# Comparing antibody variants against a bacterial PIN domain protein

The target, a bacterial PIN domain-containing protein: MNILLDTHVFIWSTGNPQRLSQKVTDLLTDTSNTWMLSIASVWEMQIKLQLGKLNLNSKLPDLIENQQRVNNLQILPVELTHIYALNNLPSHHKDPFDRLLIVQAIVEQIQLASIDEIFDNYPIQRLW

The starting antibody Fv: VH: EVQLVQSGAEVKKPGSSVKVSCKASGGSFSDSIISWVRQAPGQGLEWMGGIYLAIGLINYAQKFQGRVTITADESTSTAYMELSSLRSEDTAVYYCARLAVSSDGKVSISWGQGTLVTVSS VL: NFMLTQPHSVSESPGKTVTISCTRSSGNIYILEIYWYQQRPGSAPTTVIYRDDKRPSGVPDRFSGSIDSSSNSASLTISGLKTEDEADYYCQSKVRGLISLVFGGGTKLTVL

The predicted pose of the binder on its target:
């Protein structure tokens, strides 16, 4: 199955896997599953790195390329259909990166791995 | 509480089409998932297709792909299911169901009363 | 891609406890959200469990849902069984996110 990772799950899966739930750990170690990361989450990480609010063990391009090679990470692009879907998304959540993940999960019909219970306020399947 | 009122029973000939309506009242329509589910006499529930109204996302069950069309009219809070090329095995009660998630994460699921469609020669 | 298998029928006496199973044919059930519906004869279904183990308002706490990863199944448990609980029960999951659904075949519960 395709699993969309939020930014925290991606970061933890690459450096602190003990922070993942057992369910997410089992799903990500199953090689029949595909790891997906939104390009918007890569942009969020880039912003946080430039602001000094995120520390990674390697440079972001190298981290991404390594995960594409070893875990077959797929980058999910942002499409106009995702952007336009934001207009009708209920306003339970204000973080623009989270809201974009929600519409991508809906439009692409992908399950989202996240610790954040706020995603349960939307009609998406949250894995944790 | 959201109420779903469906159009009345229909008798159809093989090869014709039927369009069943499902009108929602008492709640927000636009943030709903509307599913169409049928039940043949003495049989279980069978999903036909659904629509997420907020973004217009539509999926059909493979069995009905090419015969079923789901649409919605937000101005009247009404969803429609049209089934074409009717056969006798399409005789069933057709339900609409609405799923919505509230701001506190509670899921609300409401079912229409059902619409009997009888296909006979 | 997968089926949800339920026993065709179950029966039990008033006051007892019954469990209705819902087994996933392929893939892991713990990645699904399982819903349970009650349908009395001549009526539309009503929801008794959503998101595996949660009850809608107005559903008695003697109805409970659970997931067992070892048997790859979901269960609906009804304790303190009442004659009014006699109905057909369906499990249901979503396939690949929000909209596409899979229903179990249904279980006829008889209260003797």
């Amino acid at each position: 199955m395709n699993i969309l990772l939020d930014t925290h799950v991606f970061i933890w899966s690459t450096g602190n896997p003990q922070r993942l739930s057992q369910k997410v750990t089992d799903l990500l170690t199953d090689t029949s599953n595909t790891w997906m990361l939104s390009i918007a989450s890569v942009w969020e990480m880039q912003i946080k790195l430039q602001l000094g609010k995120l520390n990674l063990n390697s440079k972001l391009p190298d981290l991404i390329e390594n995960q594409q090679r070893v875990n077959n990470l797929q980058i999910l692009p942002v499409e106009l259909t995702h952007i336009y879907a934001l207009n009708n998304l209920p306003s339970h959540h204000k973080d623009p990166f989270d809201r974009l993940l929600i519409v991508q999960a809906i439009v692409e019909q992908i399950q989202l791995a996240s610790i954040d219970e706020i995603f349960d306020n939307y009609p998406i399947q949250r894995l944790w | 509480e959201v109420q779903l009122v469906q159009s009345g029973a229909e008798v159809k000939k093989p090869g014709s089409s039927v369009k069943v309506s499902c009108k929602a009242s008492g709640g927000s329509f636009s943030d709903s998932i509307i599913s169409w589910v049928r039940q043949a006499p003495g049989q279980g529930l069978e999903w036909m297709g659904g629509i997420y109204l907020a973004i217009g996302l539509i999926n059909y069950a493979q069995k009905f792909q090419g015969r079923v069309t789901i649409t919605a009219d937000e101005s009247t809070s009404t969803a429609y299911m049209e089934l074409s090329s009717l056969r006798s095995e399409d005789t069933a009660v057709y339900y609409c169901a609405r799923l919505a998630v509230s701001s506190d994460g509670k899921v609300s699921i409401s079912w229409g009363q059902g619409t009997l469609v009888t296909v006979s020669s | 891609n997968f089926m949800l298998t339920q026993p065709h029928s179950v029966s039990e006496s008033p006051g007892k406890t019954v469990t209705i199973s819902c087994t996933r044919s392929s893939g892991n059930i713990y990645i699904l959200e399982i819903y349970w519906y009650q349908q009395r004869p001549g009526s539309a279904p009503t929801t008794v469990i959503y998101r595996d183990d949660k009850r809608p308002s107005g559903v008695p706490d003697r109805f409970s849902g659970s997931i067992d990863s070892s048997s790859n199944s979901a269960s609906l448990t009804i304790s303190g069984l009442k004659t009014e609980d006699e109905a057909d029960y369906y499990c249901q999951s979503k396939v690949r996110g929000l909209i596409s659904l899979v229903f179990g075949g249904g279980t006829k519960l008889t209260v003797l």

HC and LC mark the antibody's heavy and light chains, and residues with neither label belong to the target. Numbering runs sequentially along each chain.

In the starting model, the heavy chain covered a largely hydrophobic patch around I106 and P123 and reached N121. The light chain met K23, L27, Q111 and the stretch from D120 to Q125. All structures and binding outcomes here were computed, not measured. Each variant was built on the incumbent, the best design so far, and ranked against it.

## 1. HC I55->Y + LC R96->G

The HC I55->Y + LC R96->G form was predicted to outperform the start and became the incumbent. In CDR-H2, tyrosine kept isoleucine's contacts with A85 and I106 but exchanged V107 for N88, a plausible partner for a ring with a polar tip. LC position 96 only grazed Q109 before and after, while Q109's hydrogen bond passed from HC N59 to the LC L98 backbone. Either mutation could have supplied the gain.

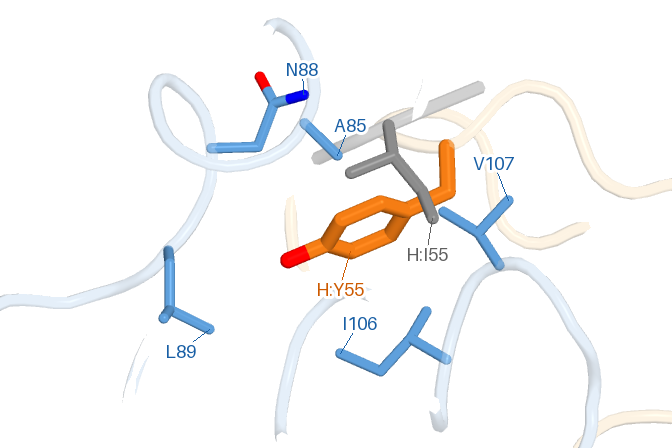
HC I55->Y near A85, N88, I106 and V107, with the old side chain gray, the new one orange and target residues blue. Here and below, any dashes link polar atoms that lie close in one sampled model; the description keeps to bonds found in a majority of the models.

## 2. HC Y52->R + HC D104->N

With HC Y52->R + HC D104->N, predicted affinity went sharply down. HC Y52 had rested against I106 and P123, whereas HC D104 had only brushed N121. The variant could not be placed reliably, but putting a charge against that hydrophobic patch seems the likelier culprit.

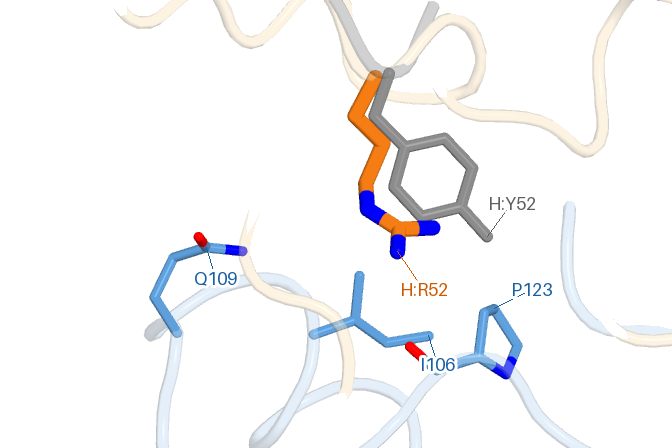
HC Y52->R, overlaid on the earlier design's pose, with I106, Q109 and P123.

## 3. HC L57->P + LC R51->N

In the HC L57->P + LC R51->N variant, the modelled interaction was greatly weakened, leaving no dependable pose. The leucine had lain against I106 and Q109, and the arginine had hydrogen-bonded to the backbone of D120 and I124. Proline may have distorted CDR-H2, and asparagine was probably too short to replace arginine.

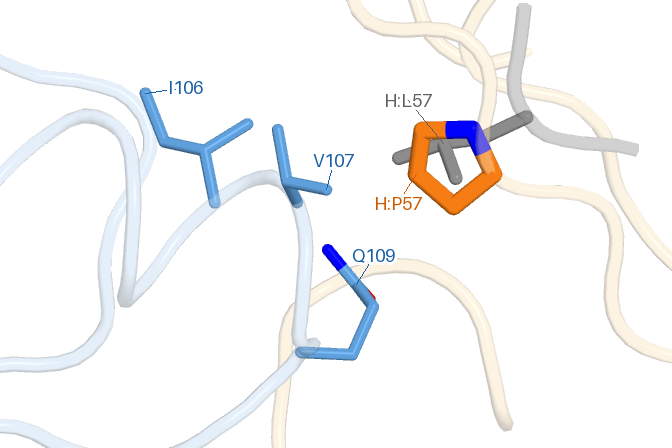
HC L57->P beside I106, V107 and Q109.

## 4. LC L32->R

The LC L32->R form was predicted to perform far worse than the incumbent, and its placement was uncertain. This CDR-L1 leucine had hardly touched Q125, so lost contacts do not explain the drop. Arginine's charge or length may have been hard to accommodate.

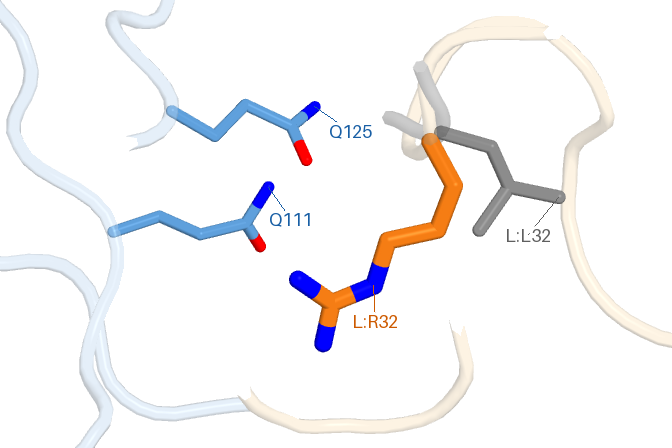
LC L32->R beside Q111 and Q125.

## 5. LC L32->S

For LC L32->S, predicted affinity was essentially flat, and the incumbent stayed. Serine, like leucine, merely skimmed Q125. Nearby, LC N28 gained contact with L27, while LC Y30 lost its backbone hydrogen bond to K23. The leucine itself appeared dispensable.

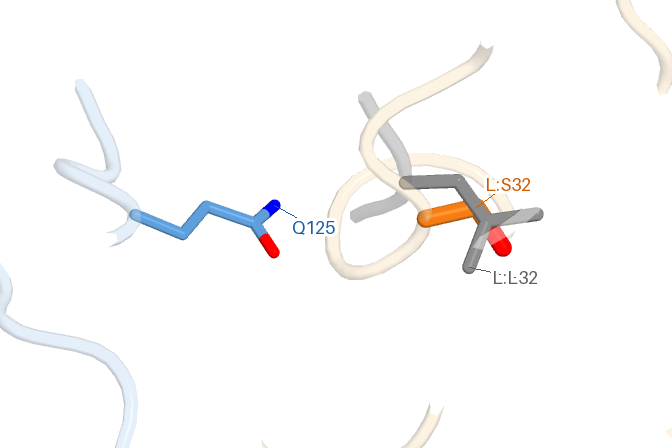
LC L32->S beside Q125.

## 6. HC L57->G

In the HC L57->G variant, computed binding was much weaker, and no trustworthy pose emerged. Glycine removed the side chain that had covered I106 and Q109 and may also have loosened the loop. Unlike variant 3, this isolated the position's importance.

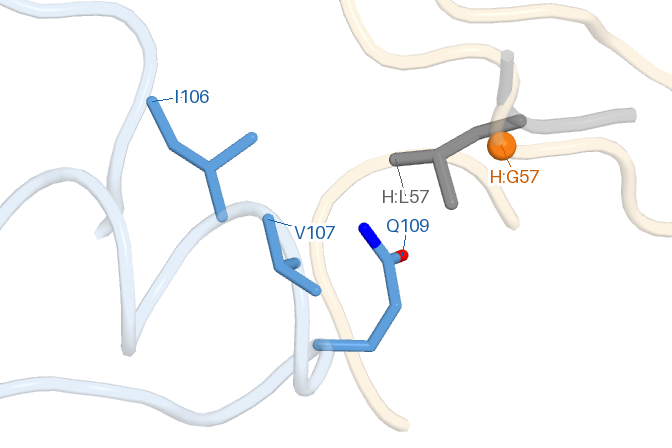
HC L57->G beside I106, V107 and Q109.

## 7. LC E33->H + LC I99->Q

The LC E33->H + LC I99->Q form fared far worse than the incumbent in the predictions. The glutamate had leaned on Q125, while the isoleucine had scarcely reached Q109. A histidine ring might fit poorly beside Q125, but without a credible structure or separate variants, the cause remained open.

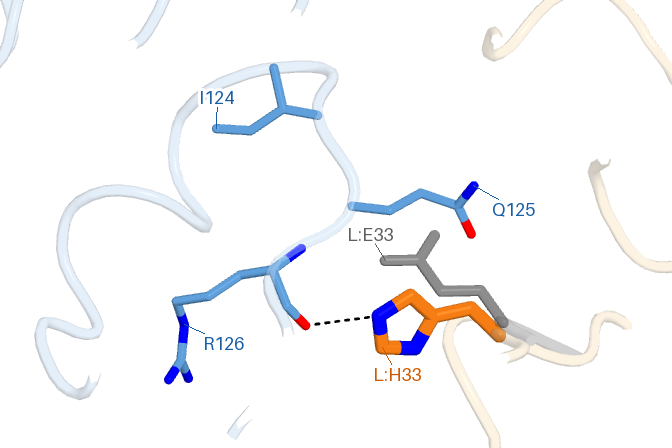
LC E33->H beside I124, Q125 and R126.

## 8. LC L32->F + LC I99->T

Predicted affinity stayed about level with LC L32->F + LC I99->T, and neither mutation was kept. Phenylalanine settled against Q111 and Q125, showing that bulk could fit here, while threonine gave up a marginal contact with Q109. New hydrogen bonds, including HC N59 to Q109, were perhaps offset by losses such as LC L98's contact with P123 and LC I31's backbone bond to Q111.

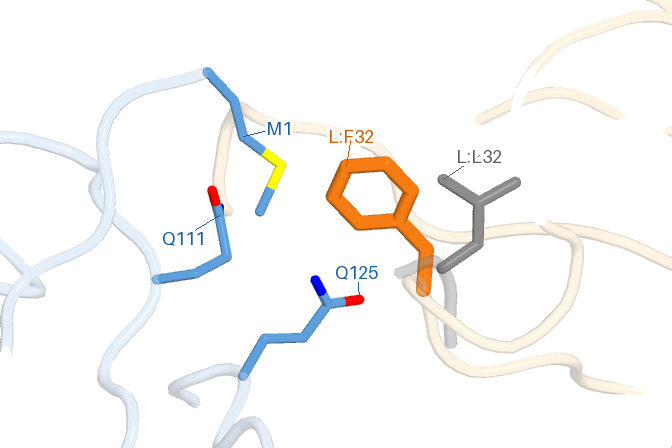
LC L32->F beside M1, Q111 and Q125.

## 9. HC S103->G + LC K94->T

In the HC S103->G + LC K94->T variant, the modelled interaction was strengthened, making it the incumbent. HC position 103 bonded to N121 through its backbone, which glycine preserved. In CDR-L3, lysine had lacked a steady partner, whereas the shorter threonine hydrogen-bonded to Q125. Bonds also appeared between LC Y30 and D26 and between the backbones of LC G96 and Q111. These additions plausibly helped, though neither mutation was tested alone.

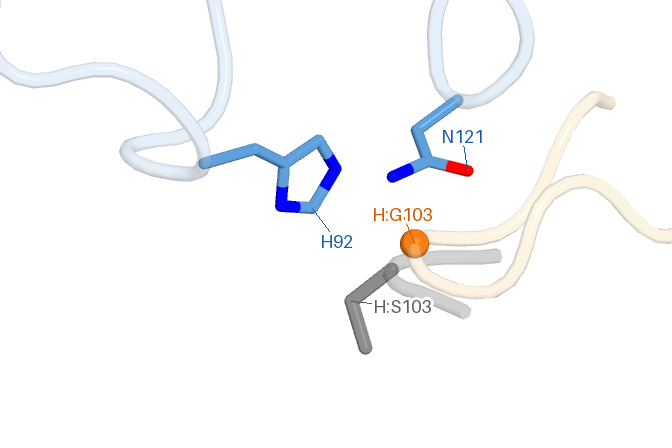
HC S103->G beside H92 and N121.

## 10. HC G105->T + LC I99->Y

The HC G105->T + LC I99->Y form was predicted to perform far below the incumbent and had no convincing pose. HC G105 had made a backbone hydrogen bond to N121, and LC I99 by now held Q109 through both packing and a backbone bond. Either larger side chain could have pushed its loop out of position.

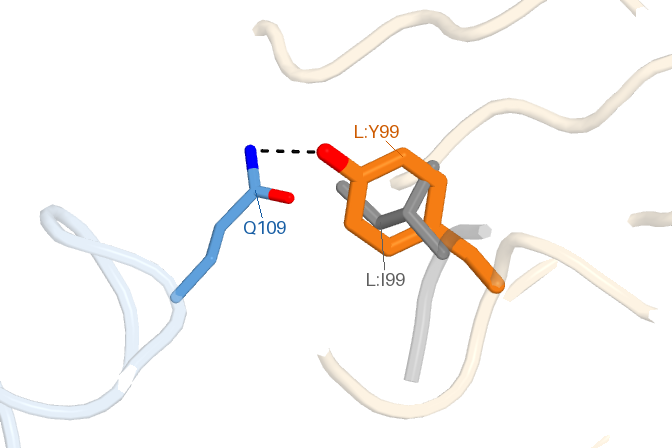
LC I99->Y beside Q109.

## 11. HC Y55->A + LC Y30->R

With HC Y55->A + LC Y30->R, predicted affinity went down. Alanine lost A85 and N88 and barely reached I106, which also slipped away from HC L57. Arginine kept the K23 contacts and replaced tyrosine's packing and hydrogen bond at D26 with a salt bridge. That charge pair apparently could not repay the lost packing.

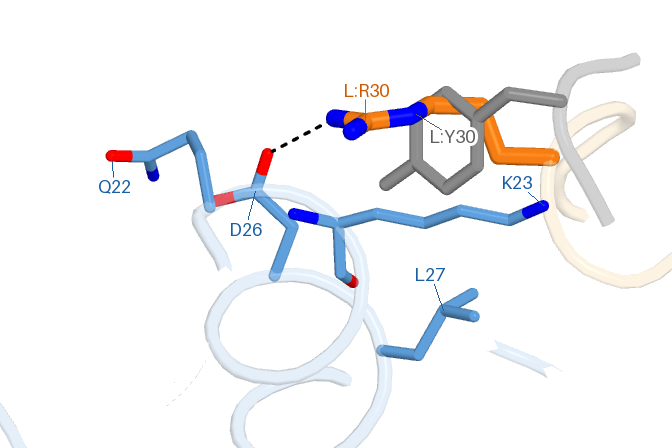
LC Y30->R beside Q22, K23, D26 and L27.

## 12. LC I31->Y + LC R51->L

In the LC I31->Y + LC R51->L variant, the computed interaction was weakened. Tyrosine retained isoleucine's contacts with M1, L27 and Q111. Leucine's nonpolar side chain could not reproduce arginine's bonds to the D120 and I124 backbone, and LC Y30 lost its bond to D26. The missing arginine is a likely, though unproven, explanation.

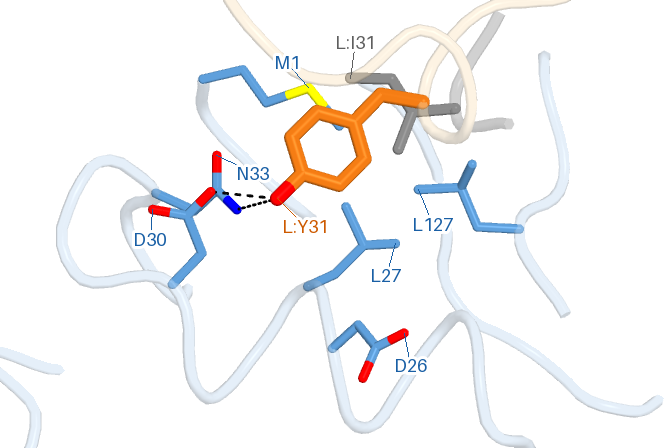
LC I31->Y near M1, D26, L27 and L127.

## 13. LC I31->G

The LC I31->G form was predicted to perform far better than the incumbent and replaced it. Isoleucine's packing against M1 and L27 disappeared, and the position's backbone hydrogen bond moved from Q111 to Q125. LC D52 gained a salt bridge with K23, LC N28 met L27, and LC R51 settled against D120, although LC Y30 lost its bonds to K23 and D26. Glycine's small size or flexibility probably let the light chain seat differently.

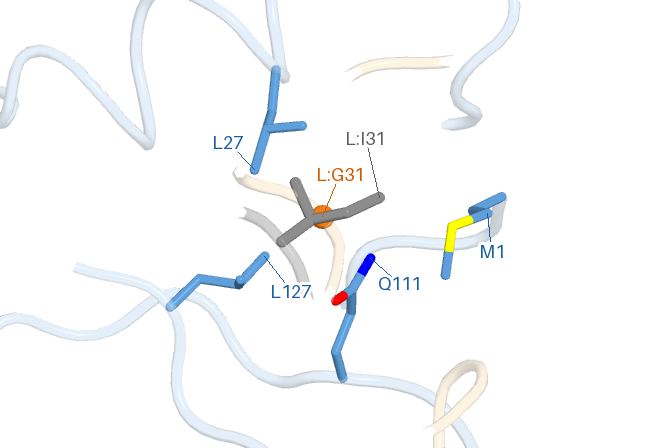
LC I31->G near M1, L27, Q111 and L127.

## 14. LC S100->G

For LC S100->G, predicted affinity fell. Both residues only brushed Q109. Elsewhere, HC L57 gained V107 and LC R51 lost its packing against D120. These small shifts do not clearly explain the decline.

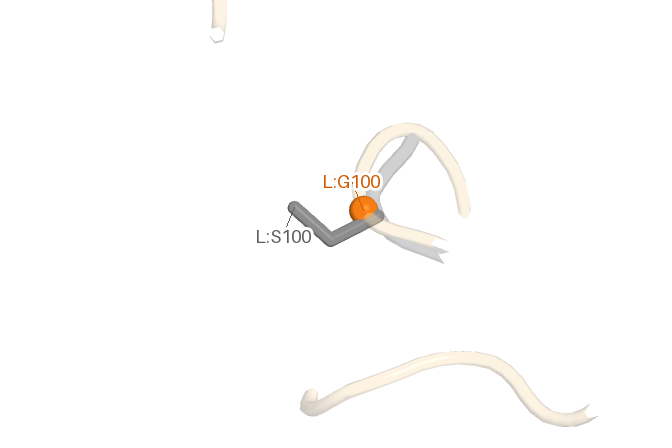
LC S100->G, with no target residue close enough to draw.

## The best design

Variant 13 ranked highest, with predicted binding far better than the start's. It carried HC I55->Y + HC S103->G + LC I31->G + LC K94->T + LC R96->G.

Its sequence: VH: EVQLVQSGAEVKKPGSSVKVSCKASGGSFSDSIISWVRQAPGQGLEWMGGIYLAYGLINYAQKFQGRVTITADESTSTAYMELSSLRSEDTAVYYCARLAVSGDGKVSISWGQGTLVTVSS VL: NFMLTQPHSVSESPGKTVTISCTRSSGNIYGLEIYWYQQRPGSAPTTVIYRDDKRPSGVPDRFSGSIDSSSNSASLTISGLKTEDEADYYCQSTVGGLISLVFGGGTKLTVL

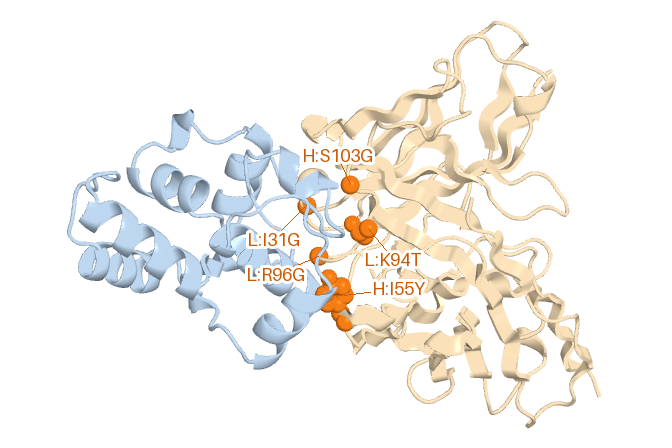
The final complex, with the target pale blue, the antibody pale orange and side chains that differ from the start as orange spheres.

## What this target wants

The predictions favored aromatic and aliphatic cover around I106 and P123, supplied by HC Y52, HC Y55, HC L57, HC V101 and LC L98. Around that patch they favored polar partners: long LC R51 for the backbone of D120, Y122 and I124, short LC T94 for Q125, and acidic LC D52 for K23.

Glycine suited several positions that bonded through their backbone, most clearly LC G31, and also featured at HC G103, HC G105 and LC G96. It was unfavorable in place of HC L57 or LC S100.

LC position 32 tolerated serine or phenylalanine but not arginine. Less conclusively, paired mutations argued against charge at HC position 52, shrinking HC Y55, replacing LC R51 or LC E33, and enlarging HC G105 or LC I99.